# Side-chain preferences at a nanobody interface with beta-hydroxyacyl-ACP dehydratase

The starting design was a nanobody (VHH) modelled against a Bacteroidales beta-hydroxyacyl-ACP dehydratase, which it met with all three CDRs and part of its framework.

Target sequence: MNWENNFYRIIQVAEGENGFNSTVELMEKHPIYEGHFPFEPIVPGVCTLAIIRSCLSVYSDKNISFSKIKECKFISVIKPKAGLLISIDITFLKENTISAIVYNNDKTVLKLKATIK

Starting design: QVQLVETGGGLVQPGGSLRLSCTASGFTSDILYSNWVRQAPGKGLEWLSSIRDDGSGTLYADSVKGRFTISRDNAKNTLYLQMNSLQPDDTAVYFCAKEALLDEDSMELYWGQGTQVTVSS

Structure prediction before any mutation:
């Protein structure tokens, strides 16, 4: 269990050709989603970045951190719901750089390019 | 134009406390979340805490839960981080970050320039 014990859970980390894919469950109910939203509850984008870092650390079996964020594009928001799974595709590039793409089902929600250490 | 300004950093002894502030101006979109993030010397970024813009909900990283408290003052449009029981490994530059909703399906993230916190004997 990670963060507040009930915010998210890494379900699977599967090795790929030049990286890995991680499946993460996001919890529907959390105090952070209470109160008024202009439309409906949305998962915090900064928390999604922190989840990517956690997946990198699990895959690498060591504490990974972002030393420089080269690009981060929030393409669409993630709306919490029961049984919500997101998919995170990590590609390892040269010079300790990774590319991460986060999917909610078929929809791309975030793209990240960052150096790690 | 959007500006986020952090203040309240400084030098403190182990076991001490500090309160950081972040003032925001220039936002024309709805703010959903305000966040504190830090970067220790030679390390990467670490998310610490998030709060709803109306103060109705909070989220903390396990590393700071119980020691740090995120809060806000609606009248002053100011975000706070109360840091207690500080230890040397809390030494970092602390950043305020705010997430603004652009429309029903998109948002933008804004960052401040950071304030230095040093915990040393």
């Amino acid at each position: 269990m990670n963060w507040e014990n009930n915010f998210y859970r890494i379900i699977q980390v599967a090795e790929g050709e030049n990286g890995f894919n991680s499946t993460v469950e996001l919890m529907e109910k959390h105090p952070i989603y209470e109160g008024h939203f202009p439309f409906e509850p949305i998962v915090p984008g900064v928390c999604t970045l922190a989840i990517i870092r956690s997946c990198l650390s699990v895959y690498s079996d060591k504490n990974i951190s972002f030393s420089k964020i080269k690009e981060c594009k929030f393409i669409s928001v993630i709306k919490p719901k029961a049984g919500l799974l997101i998919s995170i595709d990590i590609t390892f590039l040269k010079e300790n750089t990774i590319s991460a793409i986060v999917y909610n089902n078929d929809k791309t929600v975030l793209k990240l390019k960052a150096t790690i250490k | 134009q959007v500006q986020l300004v952090e203040t309240g950093g400084g030098l403190v002894q182990p076991g001490g406390s500090l309160r950081l502030s972040c003032t925001a101006s220039g936002f024309t979109s709805d703010i959903l979340y305000s966040n504190w993030v830090r970067q220790a010397p030679g390390k990467g970024l670490e998310w610490l805490s998030s709060i709803r813009d109306d103060g109705s909900g909070t989220l903390y990283a396990d590393s700071v839960k119980g020691r740090f408290t995120i809060s806000r003052d609606n009248a002053k449009n100011t975000l706070y981080l109360q840091m207690n029981s500080l230890q040397p490994d809390d030494t970092a530059v602390y950043f305020c970050a705010k997430e603004a909703l652009l429309d029903e399906d998109s948002m933008e993230l804004y960052w401040g320039q950071g304030t230095q916190v040093t915990v040393s004997s």

Residues are numbered sequentially along each chain, not by an antibody scheme. CDR1 and CDR2 lay against the target's short P31–E34 helix and the following loop, which presented F37, P38, I42 and P44. CDR3 reached the start of the target helix at G45 and V46 and extended to F74 and V77. In the framework, W47 rested on target W3 and V46, and L45 made a main-chain hydrogen bond with target F66.

All structures and outcomes were computed, with effects judged from interface scores rather than by experiment. Each trial modified the best design so far, termed the reference, and was compared with it.

## CDR1 and CDR2 along the target's P31–P44 segment

Trial 1 introduced Y33Q in CDR1 and ranked far lower than the starting design. The tyrosine had nestled against target I32, F37 and P44 while hydrogen-bonding to the I42 backbone. The variant could not be placed reliably, suggesting that a flexible amide was a poor replacement for a ring in this nonpolar patch.

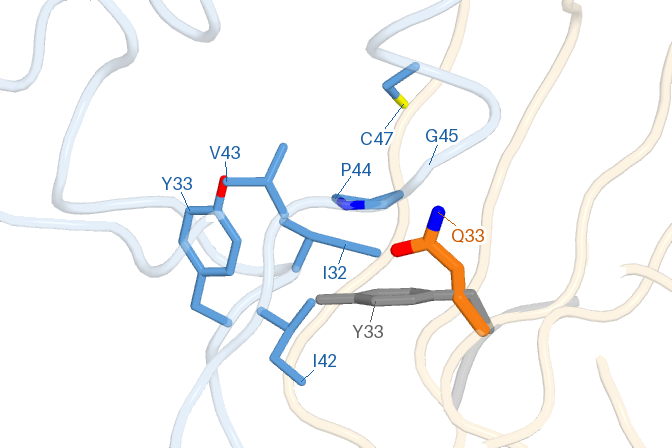
Y33Q overlaid on the reference pose, with the old side chain gray, the new one orange and target residues, including I32, I42 and P44, blue. The close-ups each come from a single predicted structure, whose polar contacts are dashed; the discussion ignores those that don't recur across predictions.

Trial 2 combined R52N in CDR2 with D105E in CDR3 and was superior by the score, becoming the reference. The arginine had lain across target I32 and F37 and bonded to the E34 and H36 backbone. The shorter asparagine bonded to the target I32 backbone instead, and binder D53 gained contact with target H36. E105 kept the main-chain bond to target V77 but lacked the salt bridge to K79, while binder L101 lost contact with target P38. This trial alone could not separate the two substitutions.

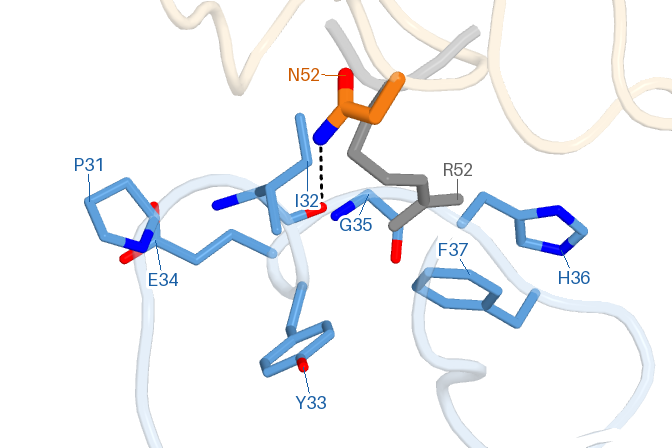
R52N beside target I32, E34, H36 and F37.

In trial 3, Y33S ranked far below the reference. Serine retained a hydroxyl but probably could neither reach the target I42 backbone nor cover I32, F37 and P44. No dependable arrangement of the complex emerged.

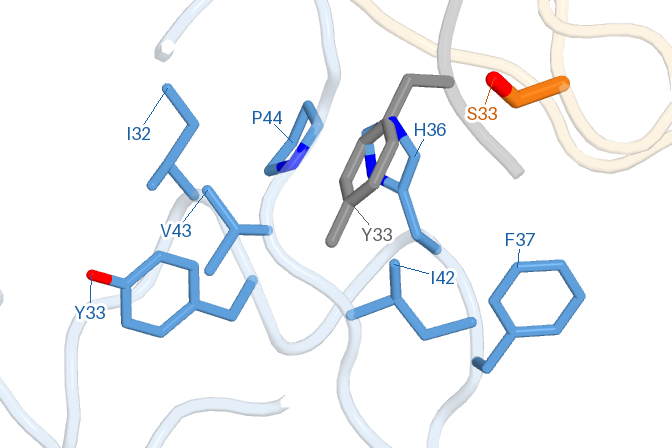
Y33S with target I32, F37, I42 and P44.

The CDR2 substitution L59Y, in trial 4, was greatly inferior by the score. Leucine had fitted against target W3, H30 and I32. A larger, rigid ring may have crowded this site, although the variant's placement was too uncertain to show it.

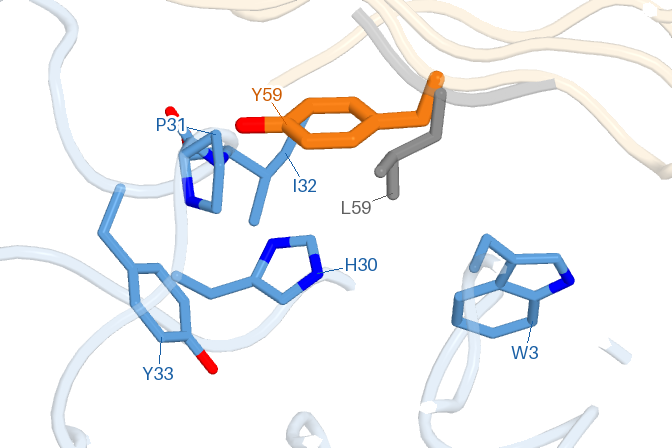
L59Y overlaid on the reference pose near target W3, H30 and I32.

Trial 5 brought together L32F and Y33H in CDR1 and L101R in CDR3, and ranked much lower. Binder L32 had touched target I42, L101 had touched target F39, and the tyrosine had filled its nonpolar patch. The new contacts were unresolved. Added bulk, a smaller and more polar ring, or a charge beside phenylalanine could each have contributed.

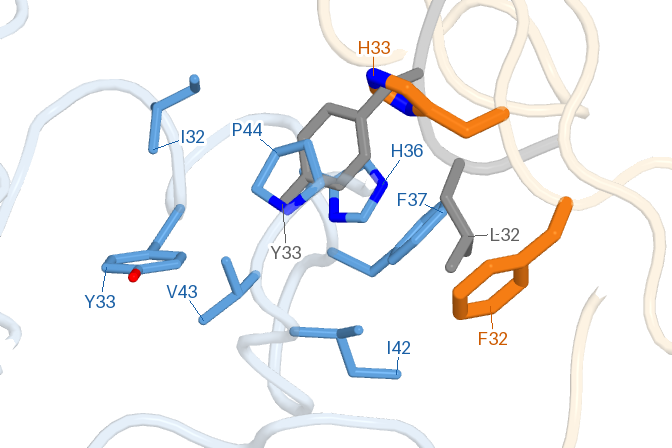
Y33H and L32F with target I32, F37, I42 and P44.

Trial 6 made the reversion N52R, keeping E105, and was inferior by the score. Arginine recovered its contacts with target I32, E34, H36 and F37, but binder D53 left target H36, and binder E104 came near the like-charged target E40. Asparagine was thus preferred in its own right, perhaps because it let its neighbor approach the target.

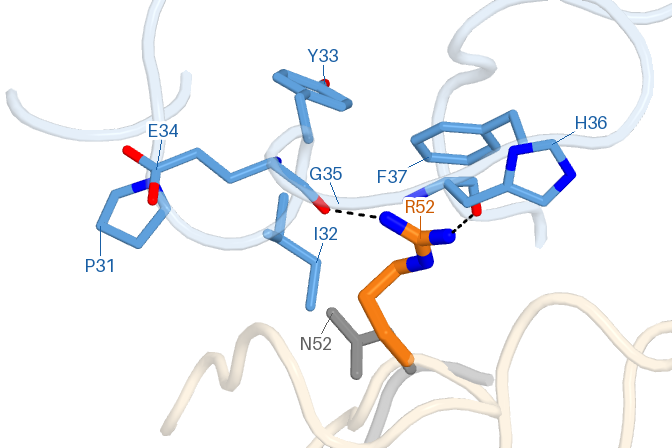
N52R beside target I32, E34, H36 and F37.

With G57L in CDR2, trial 7 ranked far lower. Glycine had only grazed target P31 and I32, and the leucine variant had no well-defined pose. The sparse contact may have reflected a close approach with no room for a large side chain.

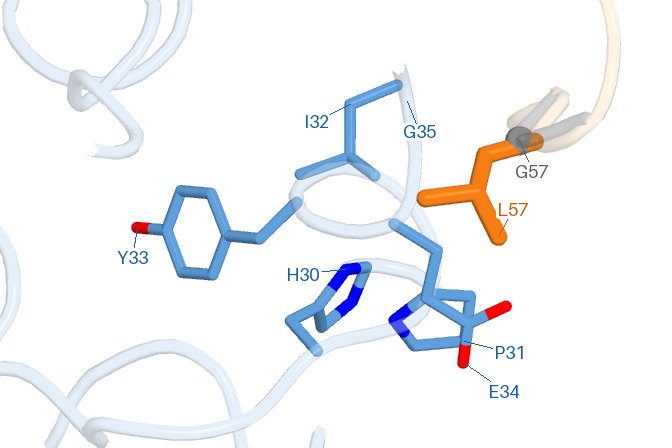
G57L overlaid on the reference pose near target P31 and I32.

Trial 8 paired D30I with Y33M in CDR1 and proved far inferior by the score. Binder position 30 exchanged target P38 for F37. Methionine still reached target I32 and P44 but lost F37 and I42, including the backbone hydrogen bond. That loss was a plausible cause, though D30I could have shared responsibility.

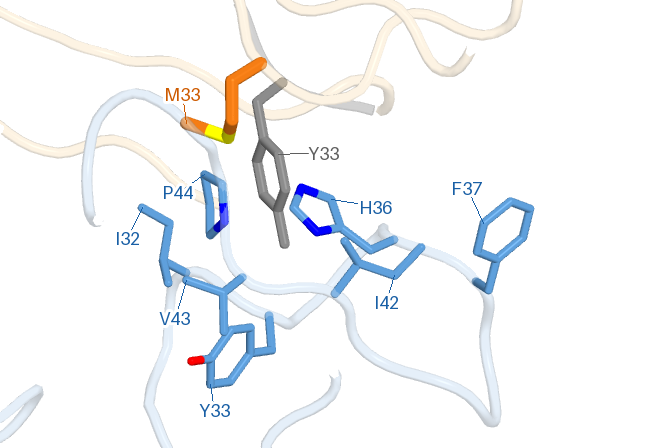
Y33M among target I32, F37, I42 and P44.

## Around target P44, G45 and F74

In trial 9, the CDR3 substitution E99L ranked much lower. Glutamate had lain against target P44 and G45 and hydrogen-bonded to the G45 and V46 backbone. Exposed amides at the start of a helix generally suit a carboxylate. Leucine cannot accept such bonds, which may explain why no reliable pose was found.

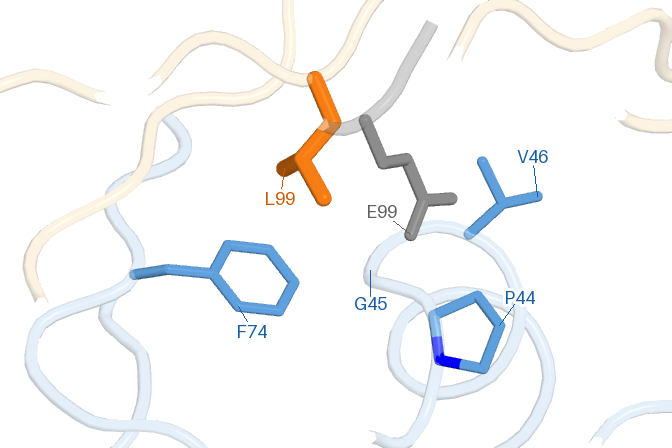
E99L near target P44, G45 and V46.

Trial 10 tested Y33L in CDR1, which was greatly inferior by the score. The complex was again poorly defined. Hydrophobicity alone apparently could not replace the tyrosine's broad contact with target I32, F37 and P44 together with its bond to I42.

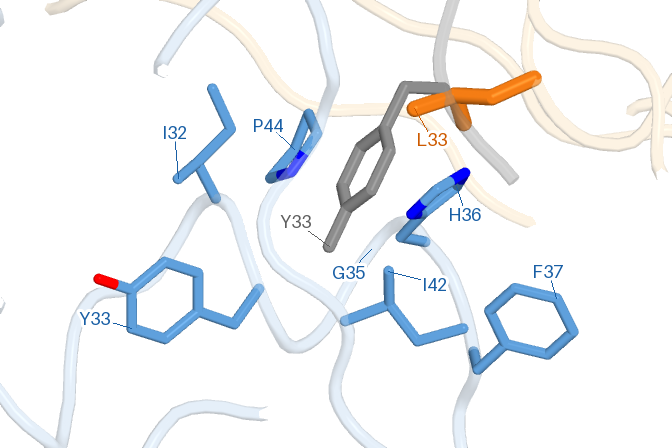
Y33L with target I32, F37, I42 and P44.

L109I in CDR3 ranked higher in trial 11 and was carried forward. Leucine had contacted target V46 and F74, whereas isoleucine contacted G45 and F74. Binder L101 also regained target P38. Moving the branch nearer the backbone may have refined the fit while keeping the site nonpolar.

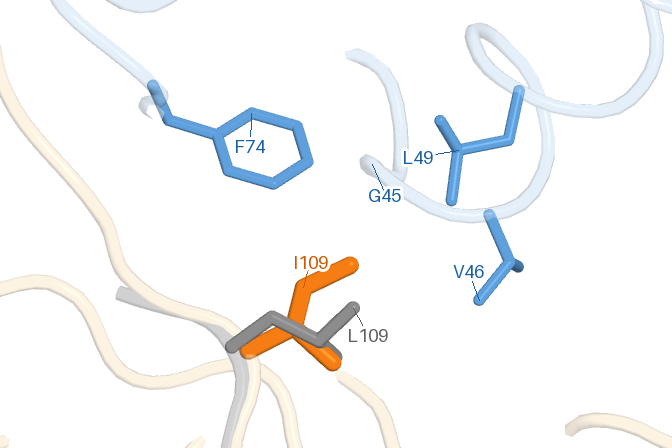
L109I beside target G45, V46 and F74.

Trial 12 combined S29F in CDR1 with E99D and M107L in CDR3 and was far superior by the score, so all three entered the reference. Binder position 29 made no persistent contact before or after. D99 kept the bond to the target G45 backbone but gave up the V46 bond and the packing against P44 and G45. L107 retained target F74 and released V77.

Elsewhere, binder W47 gained target C47 and A50, and N52 bonded to the target P31 backbone, while binder Q39 lost its bond to target S67. The shorter CDR3 side chains may have let the nanobody settle differently, but this trial isolated no single substitution.

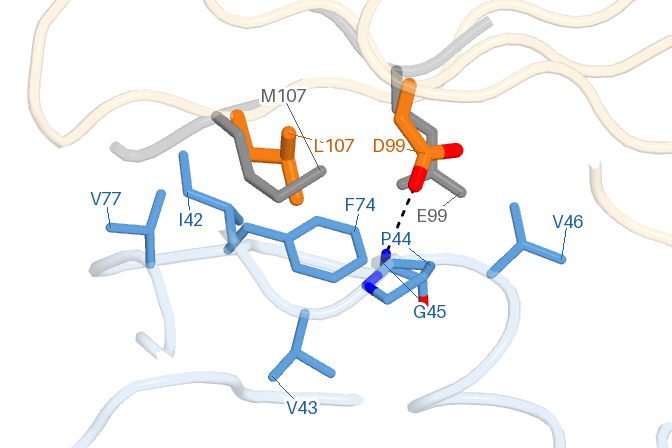
M107L and E99D with target P44, G45, V46, F74 and V77.

## CDR2 at target H36 and the acidic residues of CDR3

Trial 13 introduced D54T and S56D in CDR2 with D99N in CDR3, and ranked far lower. D54 had touched and hydrogen-bonded to target H36, S56 had skimmed target P31, E34 and G35, and D99 had bonded to target G45. The variant could not be positioned with confidence. Removing either carboxylate, or adding one near target E34, might have been unfavorable.

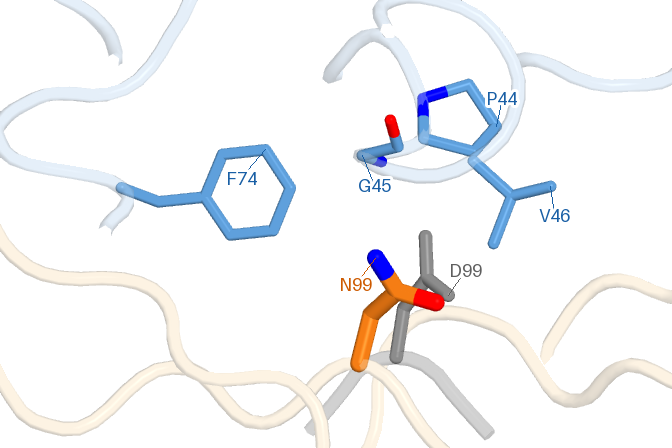
D99N near target P44, G45 and V46.

D54S alone, in trial 14, was far inferior by the score. Serine lost the hold on target H36 and merely brushed G35, and binder D53 also lost both residues. New contacts from binder Q39, N52 and L107 to target S67, E34 and V77, respectively, did not compensate. D54 therefore appeared to keep this CDR2 turn seated against the target loop.

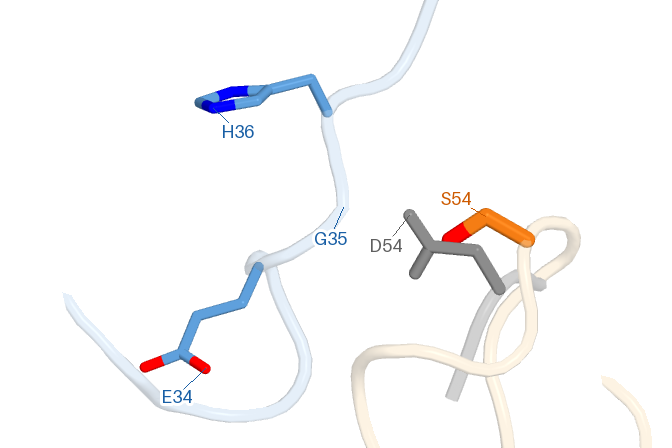
D54S beside target E34, G35 and H36.

Trial 15, the reversion D99E, ranked much lower. Glutamate regained target P44 and the V46 backbone bond, and binder Q39 again bonded to target S67. However, binder W47 lost target C47 and A50, and binder K65 lost its bond to the target M1 backbone. This isolated a preference for aspartate, whose shorter reach probably allowed a better framework fit.

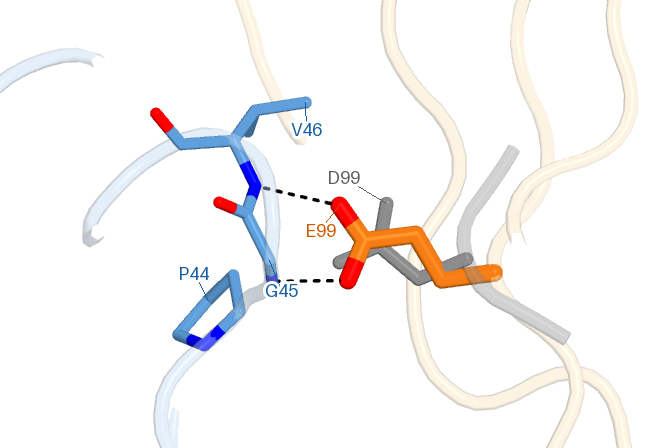
D99E with target P44, G45 and V46.

In trial 16, N52R was applied to the updated reference and was greatly inferior by the score. Asparagine had bonded to the target P31 and I32 backbone and lain against I32 and G35. Arginine resumed its earlier contacts with target I32, E34, H36 and F37, while binder D53 lost target G35 and H36, including a backbone bond. The penalty exceeded that in trial 6, possibly because CDR2 now had more to lose.

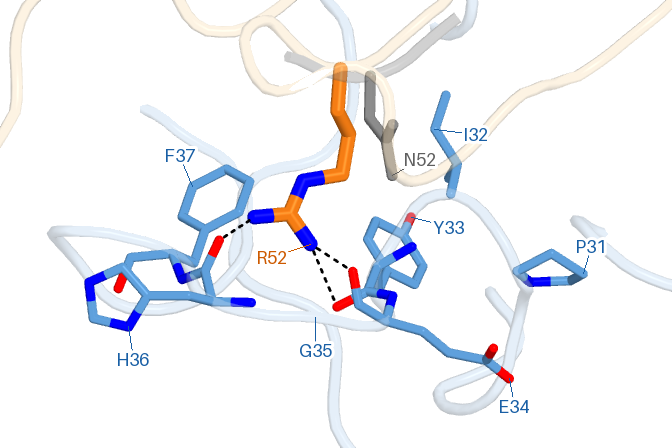
N52R among target P31, I32, G35, H36 and F37.

Trial 17 joined D53G in CDR2 with D103L and E105T in CDR3, and ranked far lower. Glycine gave up the contacts with target G35 and H36, and binder position 103 had no stable contact in either form. E105 had only skirted the target around V77, whereas T105 made a main-chain bond to it. Binder L107 also gained target V77, but W47 lost target A50. Removal of D53 was a likely cause, although it was not tested alone.

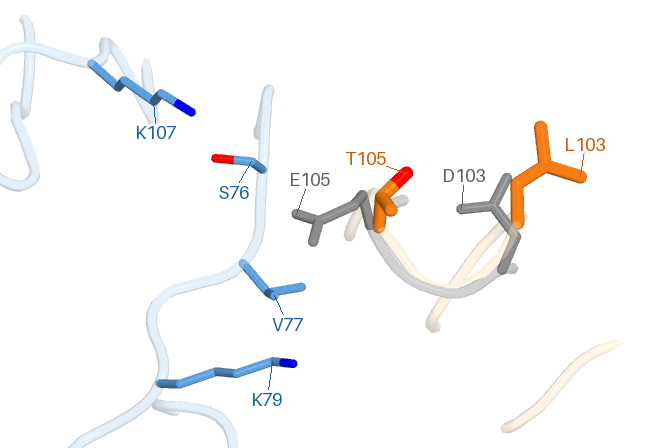
E105T and D103L with target S76, V77, K79 and K107.

## The whole interface

The best design was that of trial 12, which carried S29F, R52N, E99D, D105E, M107L and L109I. It ranked far higher than the starting design, and its interface was predicted with confidence.

Final design: QVQLVETGGGLVQPGGSLRLSCTASGFTFDILYSNWVRQAPGKGLEWLSSINDDGSGTLYADSVKGRFTISRDNAKNTLYLQMNSLQPDDTAVYFCAKDALLDEESLEIYWGQGTQVTVSS

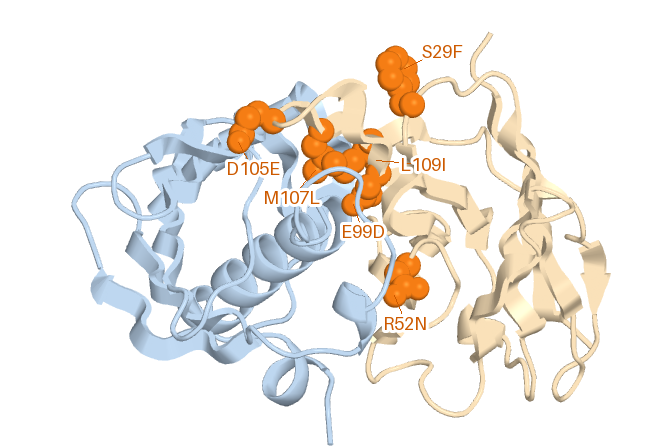
The final complex, with the target pale blue, the binder pale orange and side chains that differ from the start as orange spheres.

The predictions favored tyrosine at binder position 33, with its ring on target I32, F37 and P44 and a hydrogen bond to the I42 backbone. Along target P31–H36 they favored a compact, polar CDR2 turn of N52, D54 and probably D53. They preferred a short carboxylate, D99, at target G45, and isoleucine over leucine at position 109 beside target F74. Binder L32, W47, L59, L101 and L107 supplied the surrounding nonpolar contact, although the separate value of M107L, like that of S29F and D105E, was not established.

The predictions disfavored every tested replacement of binder Y33, along with added bulk at 57 or 59, arginine at 52, serine at 54, and a longer or nonpolar side chain at 99. Against this target, a long side chain with extensive contacts of its own could rank below a shorter one that appeared to let other residues seat well.